The target is Gem-associated protein 7 from Mucorineae fungi, possibly a single domain of it.

Target sequence: MNAAERQLRERYLDLWLQATQDKPHMTFYMHGHTQVKGVFCSTDSENNRFRVDQLASPLGLYERVTLRGTDIDRIEYSLKKE

The site consists of a strand and a neighboring loop with exposed proline and leucine side chains. The binder is an antibody Fv, numbered sequentially along each chain. Its residues are labeled heavy or light, and all others belong to the target.

Starting design: VH: QVQLTESGPGLVAPSQSLSITCTVSGFSLTSSNIHWVRQPPGKGLEWLVVIYGPGVKVYNSALKSRLSISKDNSKSQVFLKMNSLQTDDTAMYYCARSSTMDYWGQGTTLTVSS VL: DIELTQSPATLSVTPGDSVSLSCRASQSVSNYLHWYQQKSHESPRLLIKYASTLESGIPSRFSGSGSGTDFTLSINSVETEDFGMYFCQQVNSWPITFGGGTKLEIK

Co-folded model of the target and the binder:
Amino acid sequence: MNAAERQLRERYLDLWLQATQDKPHMTFYMHGHTQVKGVFCSTDSENNRFRVDQLASPLGLYERVTLRGTDIDRIEYSLKKE
Amino acid sequence: QVQLTESGPGLVAPSQSLSITCTVSGFSLTSSNIHWVRQPPGKGLEWLVVIYGPGVKVYNSALKSRLSISKDNSKSQVFLKMNSLQTDDTAMYYCARSSTMDYWGQGTTLTVSS
Amino acid sequence: DIELTQSPATLSVTPGDSVSLSCRASQSVSNYLHWYQQKSHESPRLLIKYASTLESGIPSRFSGSGSGTDFTLSINSVETEDFGMYFCQQVNSWPITFGGGTKLEIK
């Protein structure tokens, strides 16, 4: 394992650690073209599961949900607060 | 028995702000979601925003920078504010209940003109 | 944004005719599509929810079919009170979007 690979892994982990502290609103683009929005709470080290609060879809609001990472095509959220 | 009623200023000058109110009866805002939808004269419908019972909000991203929504559950009122009005914001503004939009208010007309 | 294309733009019929109105989505919306009627100077009225479920209080001459990208609203034996605008709406993805409408008018 080289230094460049270790640095990339550390940056990736830092990204998710910061997101876990910030509890940002995220948009999850699900397989099958469905889009949902919610408050990101946590994910595991391999992004297999995403814990999301107040998941909003056009069909309704779900208070607490665990999304499977394999069901997500793309995630968007803003790093800017102001 | 379920009823929604919009009220607003009618006529507003460009660059000003819109404030309109949806007053509801026959159900509780704590357990229902309210949508705002607009319709320019002779044209189709455009979804603007929803507020859910717990207060979660989702905006149409095309208008998000200019829109805000809030509510007062005890007064059974939902408030829509839109900033930086332009003439193409002229429309009928409706509030509607639930994900199926099964009940709509009668609408309130906004005209943006000098 | 999911675009809903309704056709025809205008449909001229005589009371008693049966008609079909089309709504085509730019990508799949599963069965998360609703149909509304809007008469002149009135707010929209929900007719069909989830592509095919008739809303309570709506006459049985209205029916909906389709899934994915192609949807149809059918009216058996049009009555004089049925003339007006008809809109489809998708609730599969944000933002919620509506079709441009079909005007049903008397021939």
């Amino acid at each position: 394992m080289n230094a460049a690979e270790r640095q990339l892994r550390e940056r990736y982990l830092d990204l998710w650690l910061q997101a876990t502290q910030d509890k940002p609103h995220m948009t999850f683009y699900m397989h099958g073209h469905t889009q949902v929005k919610g408050v990101f709470c946590s994910t595991d080290s391999e992004n297999n599961r995403f814990r999301v609060d107040q998941l909003a879809s056009p069909l309704g609001l779900y208070e607490r949900v665990t999304l499977r990472g394999t069901d997500i095509d793309r995630i968007e959220y803003s790093l800017k607060k102001e | 028995q379920v009823q929604l009623t919009e009220s607003g200023p009618g006529l507003v000058a460009p660059s000003q702000s819109l404030s309109i109110t949806c007053t509801v009866s026959g159900f509780s805002l704590t357990s229902s979601n309210i949508h705002w939808v607009r319709q320019p004269p002779g044209k189709g419908l455009e979804w603007l925003v929803v507020i859910y019972g717990p207060g979660v909000k989702v905006y149409n991203s095309a208008l998000k920078s200019r829109l805000s929504i809030s509510k007062d559950n005890s007064k059974s009122q939902v408030f829509l504010k839109m900033n930086s009005l332009q003439t193409d914001d002229t429309a009928m503004y409706y509030c509607a209940r639930s994900s199926t939009m099964d009940y709509w208010g009668q609408g309130t007309t906004l005209t943006v003109s000098s | 944004d999911i675009e809903l294309t309704q056709s025809p733009a205008t449909l001229s019929v005589t009371p008693g005719d049966s008609v079909s109105l089309s709504c085509r989505a730019s990508q799949s919306v599963s069965n998360y599509l609703h149909w509304y009627q809007q008469k002149s100077h009135e707010s929209p009225r929900l007719l069909i929810k989830y592509a095919s479920t008739l809303e309570s209080g709506i006459p049985s001459r209205f029916s909906g079919s389709g899934s994915g990208t192609d949807f149809t609203l059918s009216i058996n034996s049009v009555e004089t009170e049925d003339f007006g605008m008809y809109f489809c709406q998708q609730v599969n993805s944000w933002p919620i979007t509506f079709g441009g409408g079909t005007k049903l008018e008397i021939k």

At the start, heavy CDR-H2 lies against target Lys37, Gln54, Ala56 and Leu61. Heavy CDR-H3 and light CDR-L1 and CDR-L3 surround Pro58 and Leu59 in the target loop, and CDR-L3 also reaches the strand. All structures and outcomes here are computed, by predicting each complex and evaluating its interface, and none is measured.

The first mutant, heavy Ser99→Gly, is predicted to leave binding about the same. In CDR-H3, the serine hydrogen-bonds to the backbone of target Pro58 and Leu59 and rests against Leu59, whereas glycine only grazes Pro58. Those bonds apparently add little, but with no gain the serine stays.

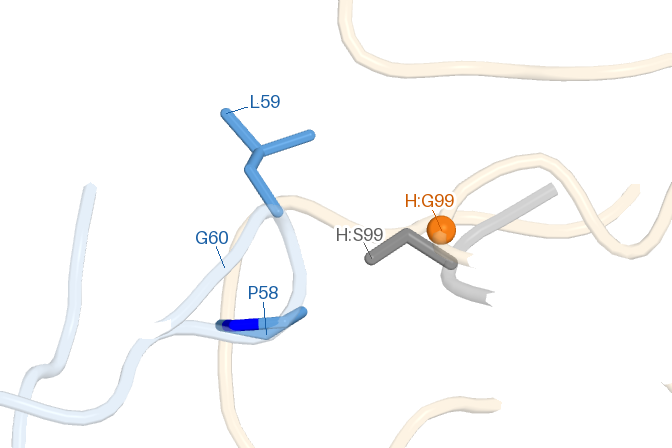
Heavy Ser99→Gly beside target Pro58, Leu59 and Gly60, with the old side chain in gray, the new in orange and target residues in blue. Here and below, any dashes link polar atoms that lie close in one sampled model; a bond that most other predictions lack is treated as absent in the text.

Next door, heavy Ser98→Gly also makes little difference to predicted binding. Neither residue keeps a steady contact with the target, and the substitution is set aside.

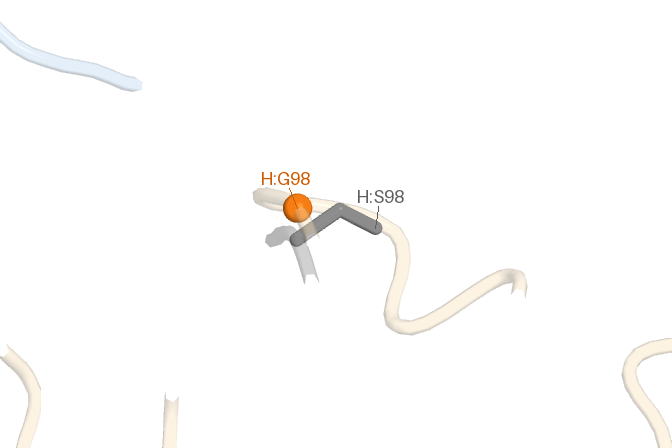
Heavy Ser98→Gly, with no target residue near enough to draw.

Light Trp94→Phe, in CDR-L3, is predicted to be roughly neutral. Phenylalanine still lies against target Ala56, Ser57 and Pro58, but loses the packing against Gln35 and Lys37 and the hydrogen bonds to Gln35 and Ala56. The retained loop contacts may be the ones that matter most. Tryptophan remains.

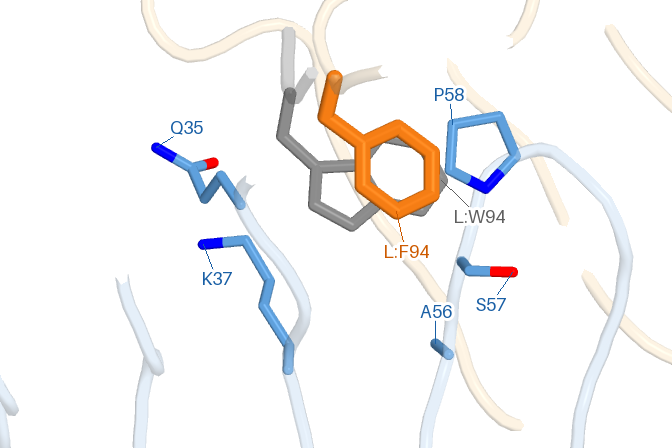
Light Trp94→Phe with target Gln35, Lys37 and Ala56 through Pro58.

Heavy Pro54→Ile is predicted to impair binding severely. The proline sits against target Leu61, while the mutant cannot be placed confidently on the target, so its contacts are unknown. Proline restricts the backbone and may hold CDR-H2 in a shape that isoleucine does not maintain.

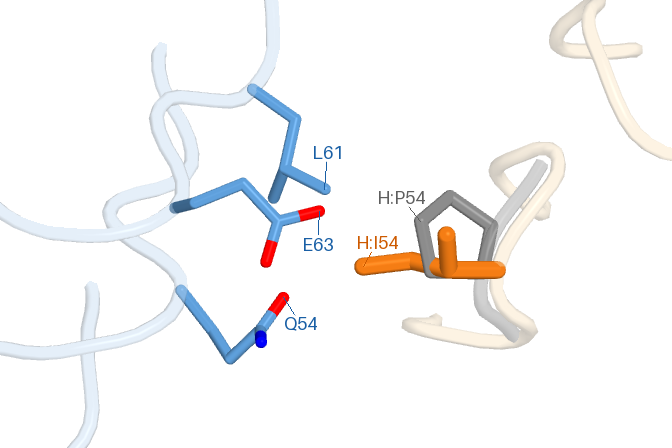
Heavy Pro54→Ile near target Gln54, Leu61 and Glu63.

Light Ser93→Pro is predicted to diminish binding. This CDR-L3 serine hydrogen-bonds to the backbone of target His33. Proline has no hydroxyl and constrains the loop, and either could be responsible, though no reliable model of the mutant complex settles it.

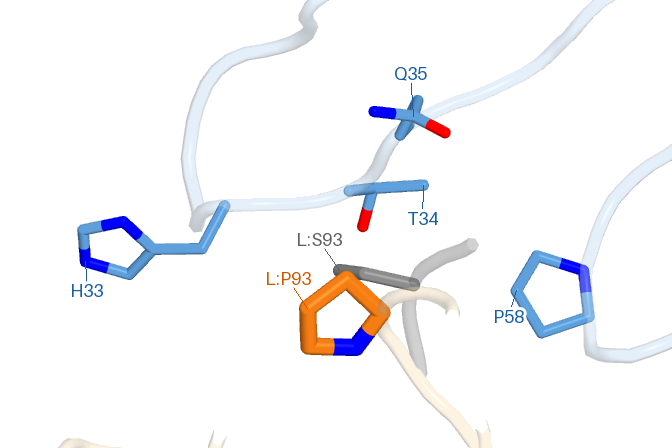
Light Ser93→Pro near target His33, Thr34, Gln35 and Pro58.

In CDR-H2, heavy Val56→Tyr is predicted to impair binding. Valine touches target Gln54 and Leu61, and the mutant's placement is uncertain. The larger, hydroxyl-bearing ring may fit poorly in the interface as it stands. The starting design remains the best design so far.

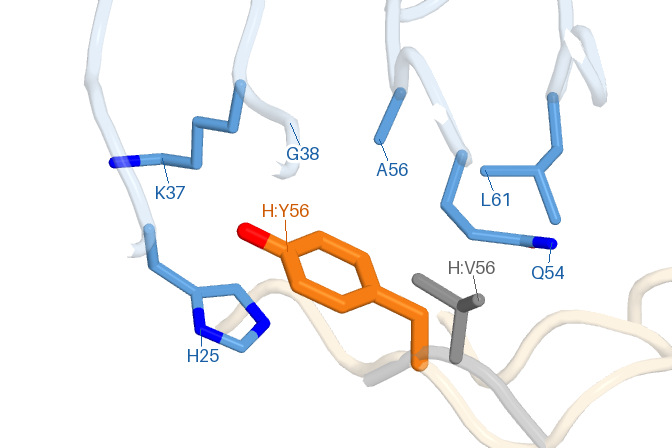
Heavy Val56→Tyr among target His25, Lys37, Gly38, Gln54, Ala56 and Leu61.

Heavy Val58→Phe is predicted to improve binding and becomes the best design so far. Where valine reaches only target Lys37, the ring spreads across Gln35, Val36, Lys37 and Ala56, bridging strand and loop. Its neighbors adjust as well: the backbone of heavy Lys57 gains a hydrogen bond to target Lys37, heavy Val56 shifts from Gln54 and Leu61 to Lys37 and Ala56, and light Trp94 leaves Lys37. The benefit probably reflects broader packing together with this reseating of CDR-H2 along the strand.

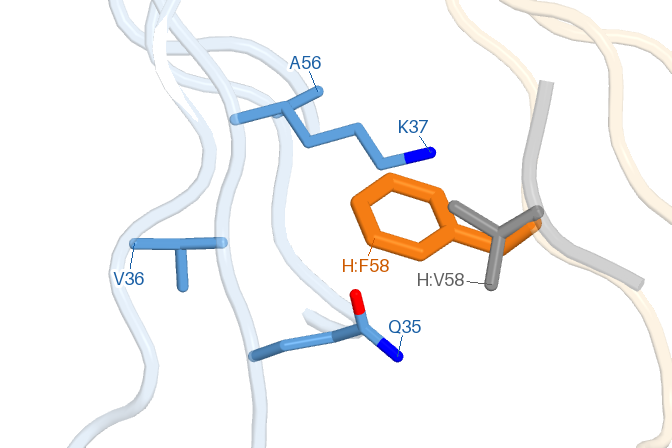
Heavy Val58→Phe with target Gln35, Val36, Lys37 and Ala56, the earlier binder overlaid on the mutant's pose.

On this background, light Tyr32→Met is predicted to diminish binding sharply. The CDR-L1 tyrosine leans on target Leu59, and the mutant yields no dependable arrangement. A flexible methionine may be a poor replacement for a flat ring against that leucine.

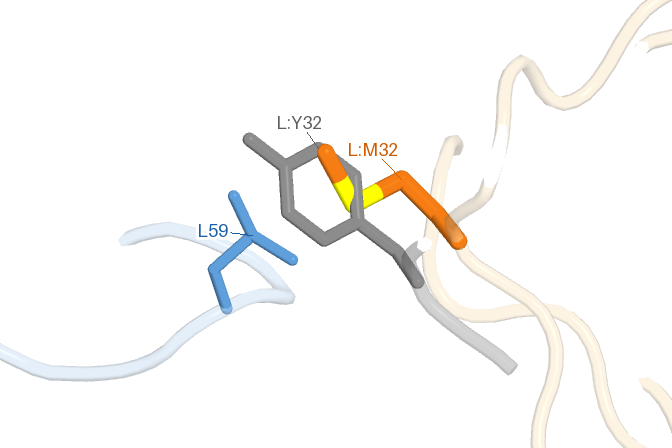
Light Tyr32→Met beside target Leu59.

Heavy Val56→Phe is predicted to boost binding and is carried forward with heavy Phe58. The ring keeps valine's contacts with target Lys37 and Ala56 and adds His25, Gly38 and Gln54, plausibly filling space that valine leaves open. Size alone cannot explain this, given the earlier result with tyrosine. The hydroxyl may be the difficulty, or a ring may fit only once heavy Phe58 has repositioned CDR-H2. Because the backgrounds differ, these explanations cannot be separated.

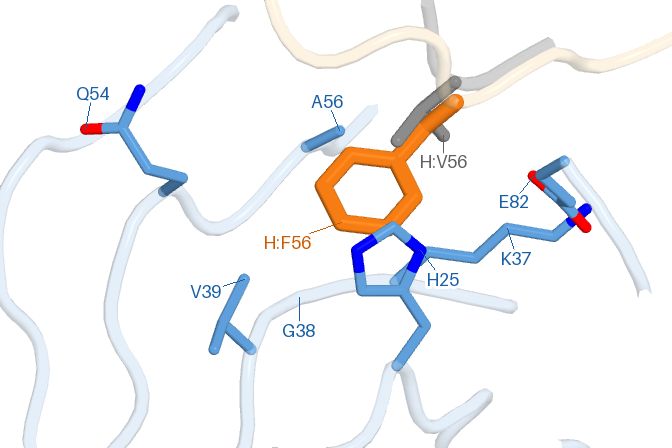
Heavy Val56→Phe among target residues including His25, Lys37, Gly38, Gln54 and Ala56.

With light Tyr32→Phe, predicted binding is essentially unchanged. Either ring rests on target Leu59. Together with the methionine result, this suggests that the ring matters and the hydroxyl is dispensable. Tyrosine is retained.

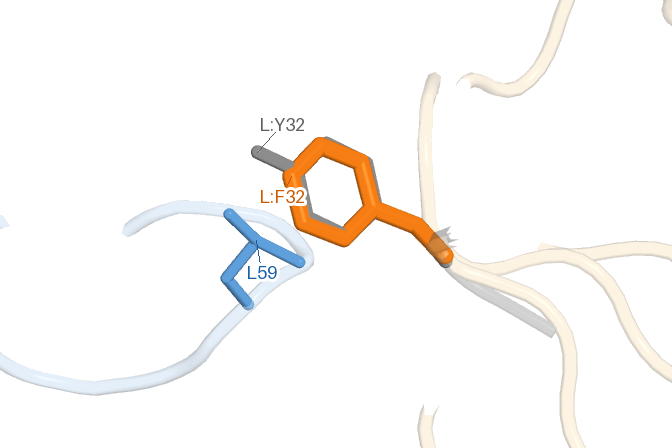
Light Tyr32→Phe beside target Leu59.

Heavy Tyr52→Phe is predicted to improve binding and joins the best design so far. The CDR-H2 ring still covers target Ala56, Gly60 and Leu61, but the hydrogen bond to the Ser57 backbone is gone. No new contact explains the gain. Possibly that bond does not repay the cost of taking the hydroxyl out of water.

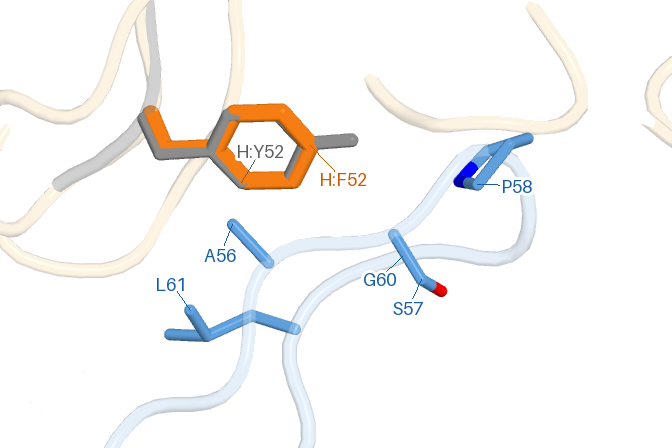
Heavy Tyr52→Phe with target Ala56, Ser57, Pro58, Gly60 and Leu61.

At the same position, heavy Phe52→Arg is predicted to impair binding greatly. The mutant has no trustworthy pose, but the patch formed by target Ala56, Gly60 and Leu61 is largely nonpolar and probably suits a ring much better than a long, charged side chain.

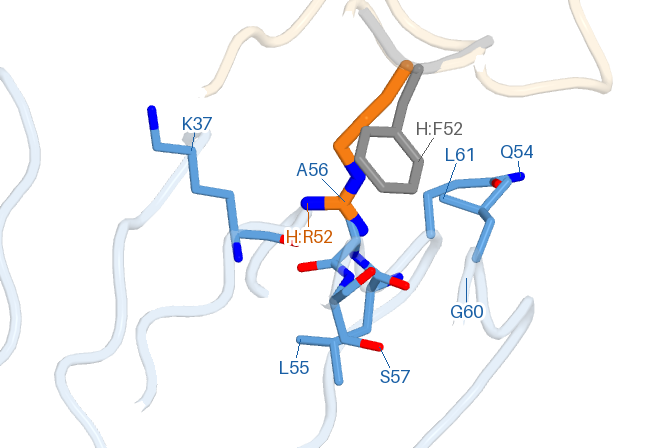
Heavy Phe52→Arg overlaid on the earlier design's pose, near target residues including Ala56, Ser57, Gly60 and Leu61.

Heavy Phe58→Ser is predicted to diminish binding by a large margin. Serine makes no lasting contact in place of the ring's packing against target Gln35, Val36, Lys37 and Ala56, and heavy Phe56 also loses Lys37. A new contact between light Val91 and target Pro58 does not compensate. Heavy Phe58 thus appears to anchor its neighbor as well as itself, and it stays.

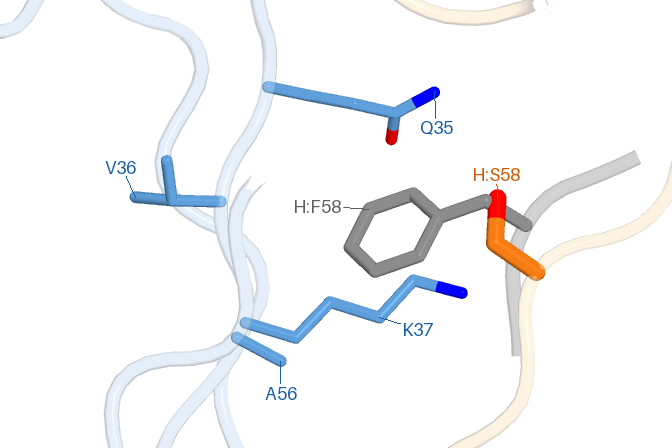
Heavy Phe58→Ser with target Gln35, Val36, Lys37 and Ala56.

Heavy Phe56→Ile is predicted to impair binding. Like valine before it, isoleucine reaches target Lys37 and Ala56 but misses His25, Gly38 and Gln54, although light Val91 again picks up Pro58. Hydrophobicity seems insufficient without the ring's reach, so phenylalanine is kept.

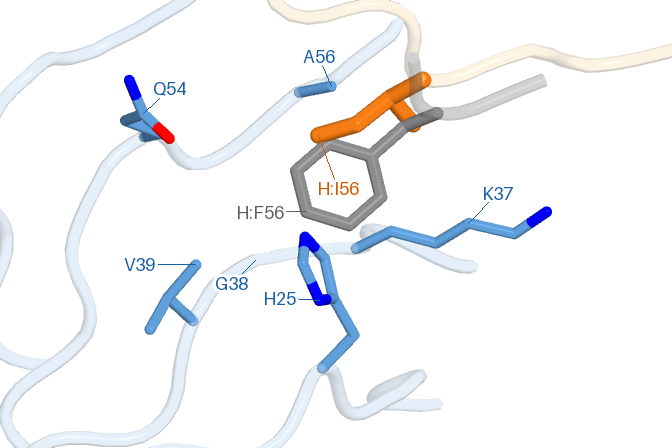
Heavy Phe56→Ile among target His25, Lys37, Gly38, Val39, Gln54 and Ala56.

In CDR-L3, light Asn92→Ala has no appreciable predicted effect and is not adopted. Both residues merely brush target Thr34 and Pro58, which suggests that the amide contributes little.

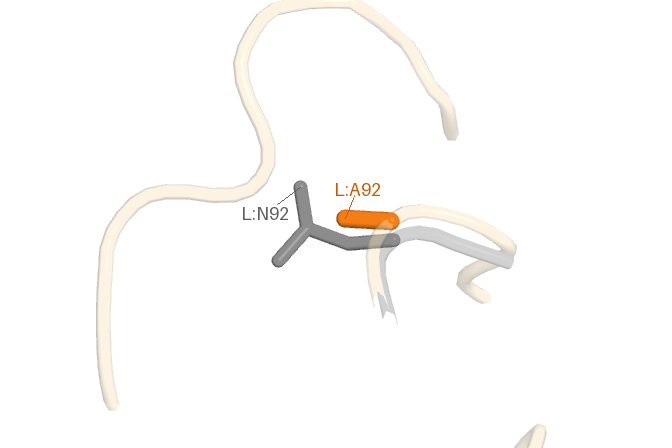
Light Asn92→Ala, with no target residue close enough to show.

Light Val91→Pro leaves predicted binding about level. Valine's glancing contact with target Pro58 and Leu59 becomes firmer packing against Leu59, while heavy Phe56 loses touch with target Gln54. These changes may offset each other, and valine stays.

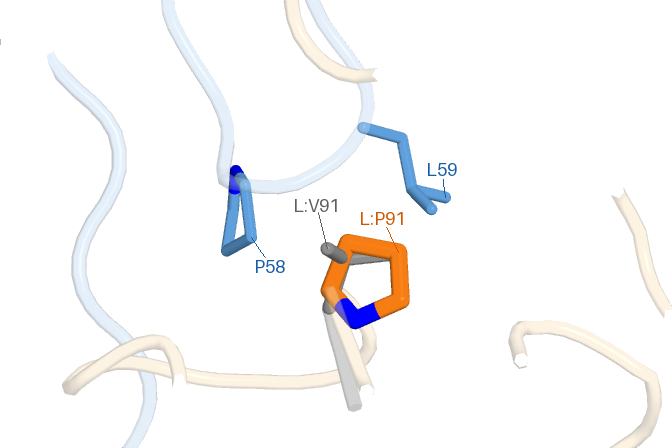
Light Val91→Pro beside target Pro58 and Leu59.

Light Asn92→Gln is predicted neither to boost nor to diminish binding appreciably. The longer amide still only skims target Thr34 and Pro58, consistent with a position at the rim of the interface, and asparagine remains.

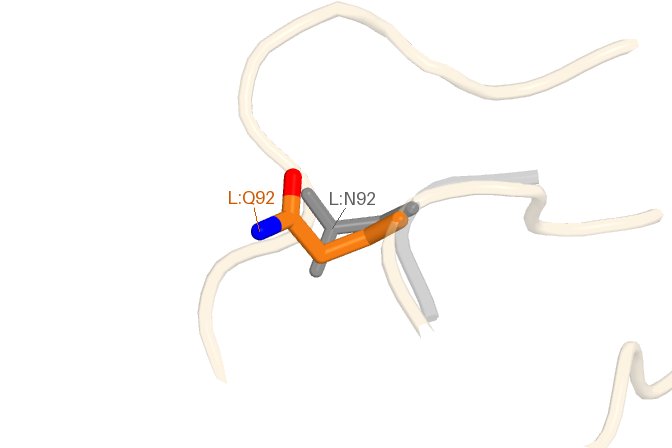
Light Asn92→Gln, with no target residue within drawing range.

The best design overall is heavy Tyr52→Phe + Val56→Phe + Val58→Phe, with the light chain unchanged. Together, these substitutions are predicted to improve binding greatly over the start, although confidence in the modeled interface is only moderate.

Final design: VH: QVQLTESGPGLVAPSQSLSITCTVSGFSLTSSNIHWVRQPPGKGLEWLVVIFGPGFKFYNSALKSRLSISKDNSKSQVFLKMNSLQTDDTAMYYCARSSTMDYWGQGTTLTVSS VL: DIELTQSPATLSVTPGDSVSLSCRASQSVSNYLHWYQQKSHESPRLLIKYASTLESGIPSRFSGSGSGTDFTLSINSVETEDFGMYFCQQVNSWPITFGGGTKLEIK

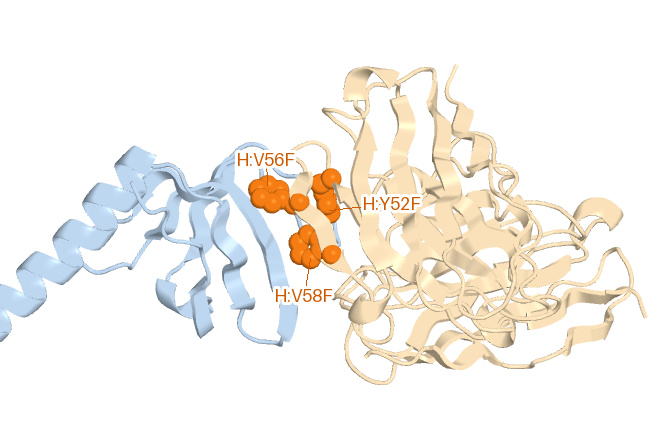
The whole final complex, with the target in pale blue, the binder in pale orange and side chains that differ from the start as orange spheres.

Against this target, the predictions favor an aromatic, nonpolar face on CDR-H2. Heavy Phe58 spans target Gln35 through Lys37 and Ala56, heavy Phe56 extends to His25, Gly38 and Gln54, and heavy Phe52 covers Ala56, Gly60 and Leu61. The advantage of heavy Phe56 is seen only with heavy Phe58 present. The backbone of heavy Lys57 adds a hydrogen bond to the strand, and heavy Pro54 is worth preserving. On the light chain, the predictions favor an aromatic ring at position 32 against target Leu59 and serine over proline at 93, while tryptophan and phenylalanine fare alike at 94. Heavy 98 and 99 and light 91 and 92 tolerate the substitutions tried without benefiting. The predictions argue against arginine at heavy 52, isoleucine at heavy 54, a small polar residue at heavy 58 and methionine at light 32. At heavy 56 they prefer phenylalanine to branched aliphatic side chains and suggest caution with tyrosine, which is tried only in the starting design.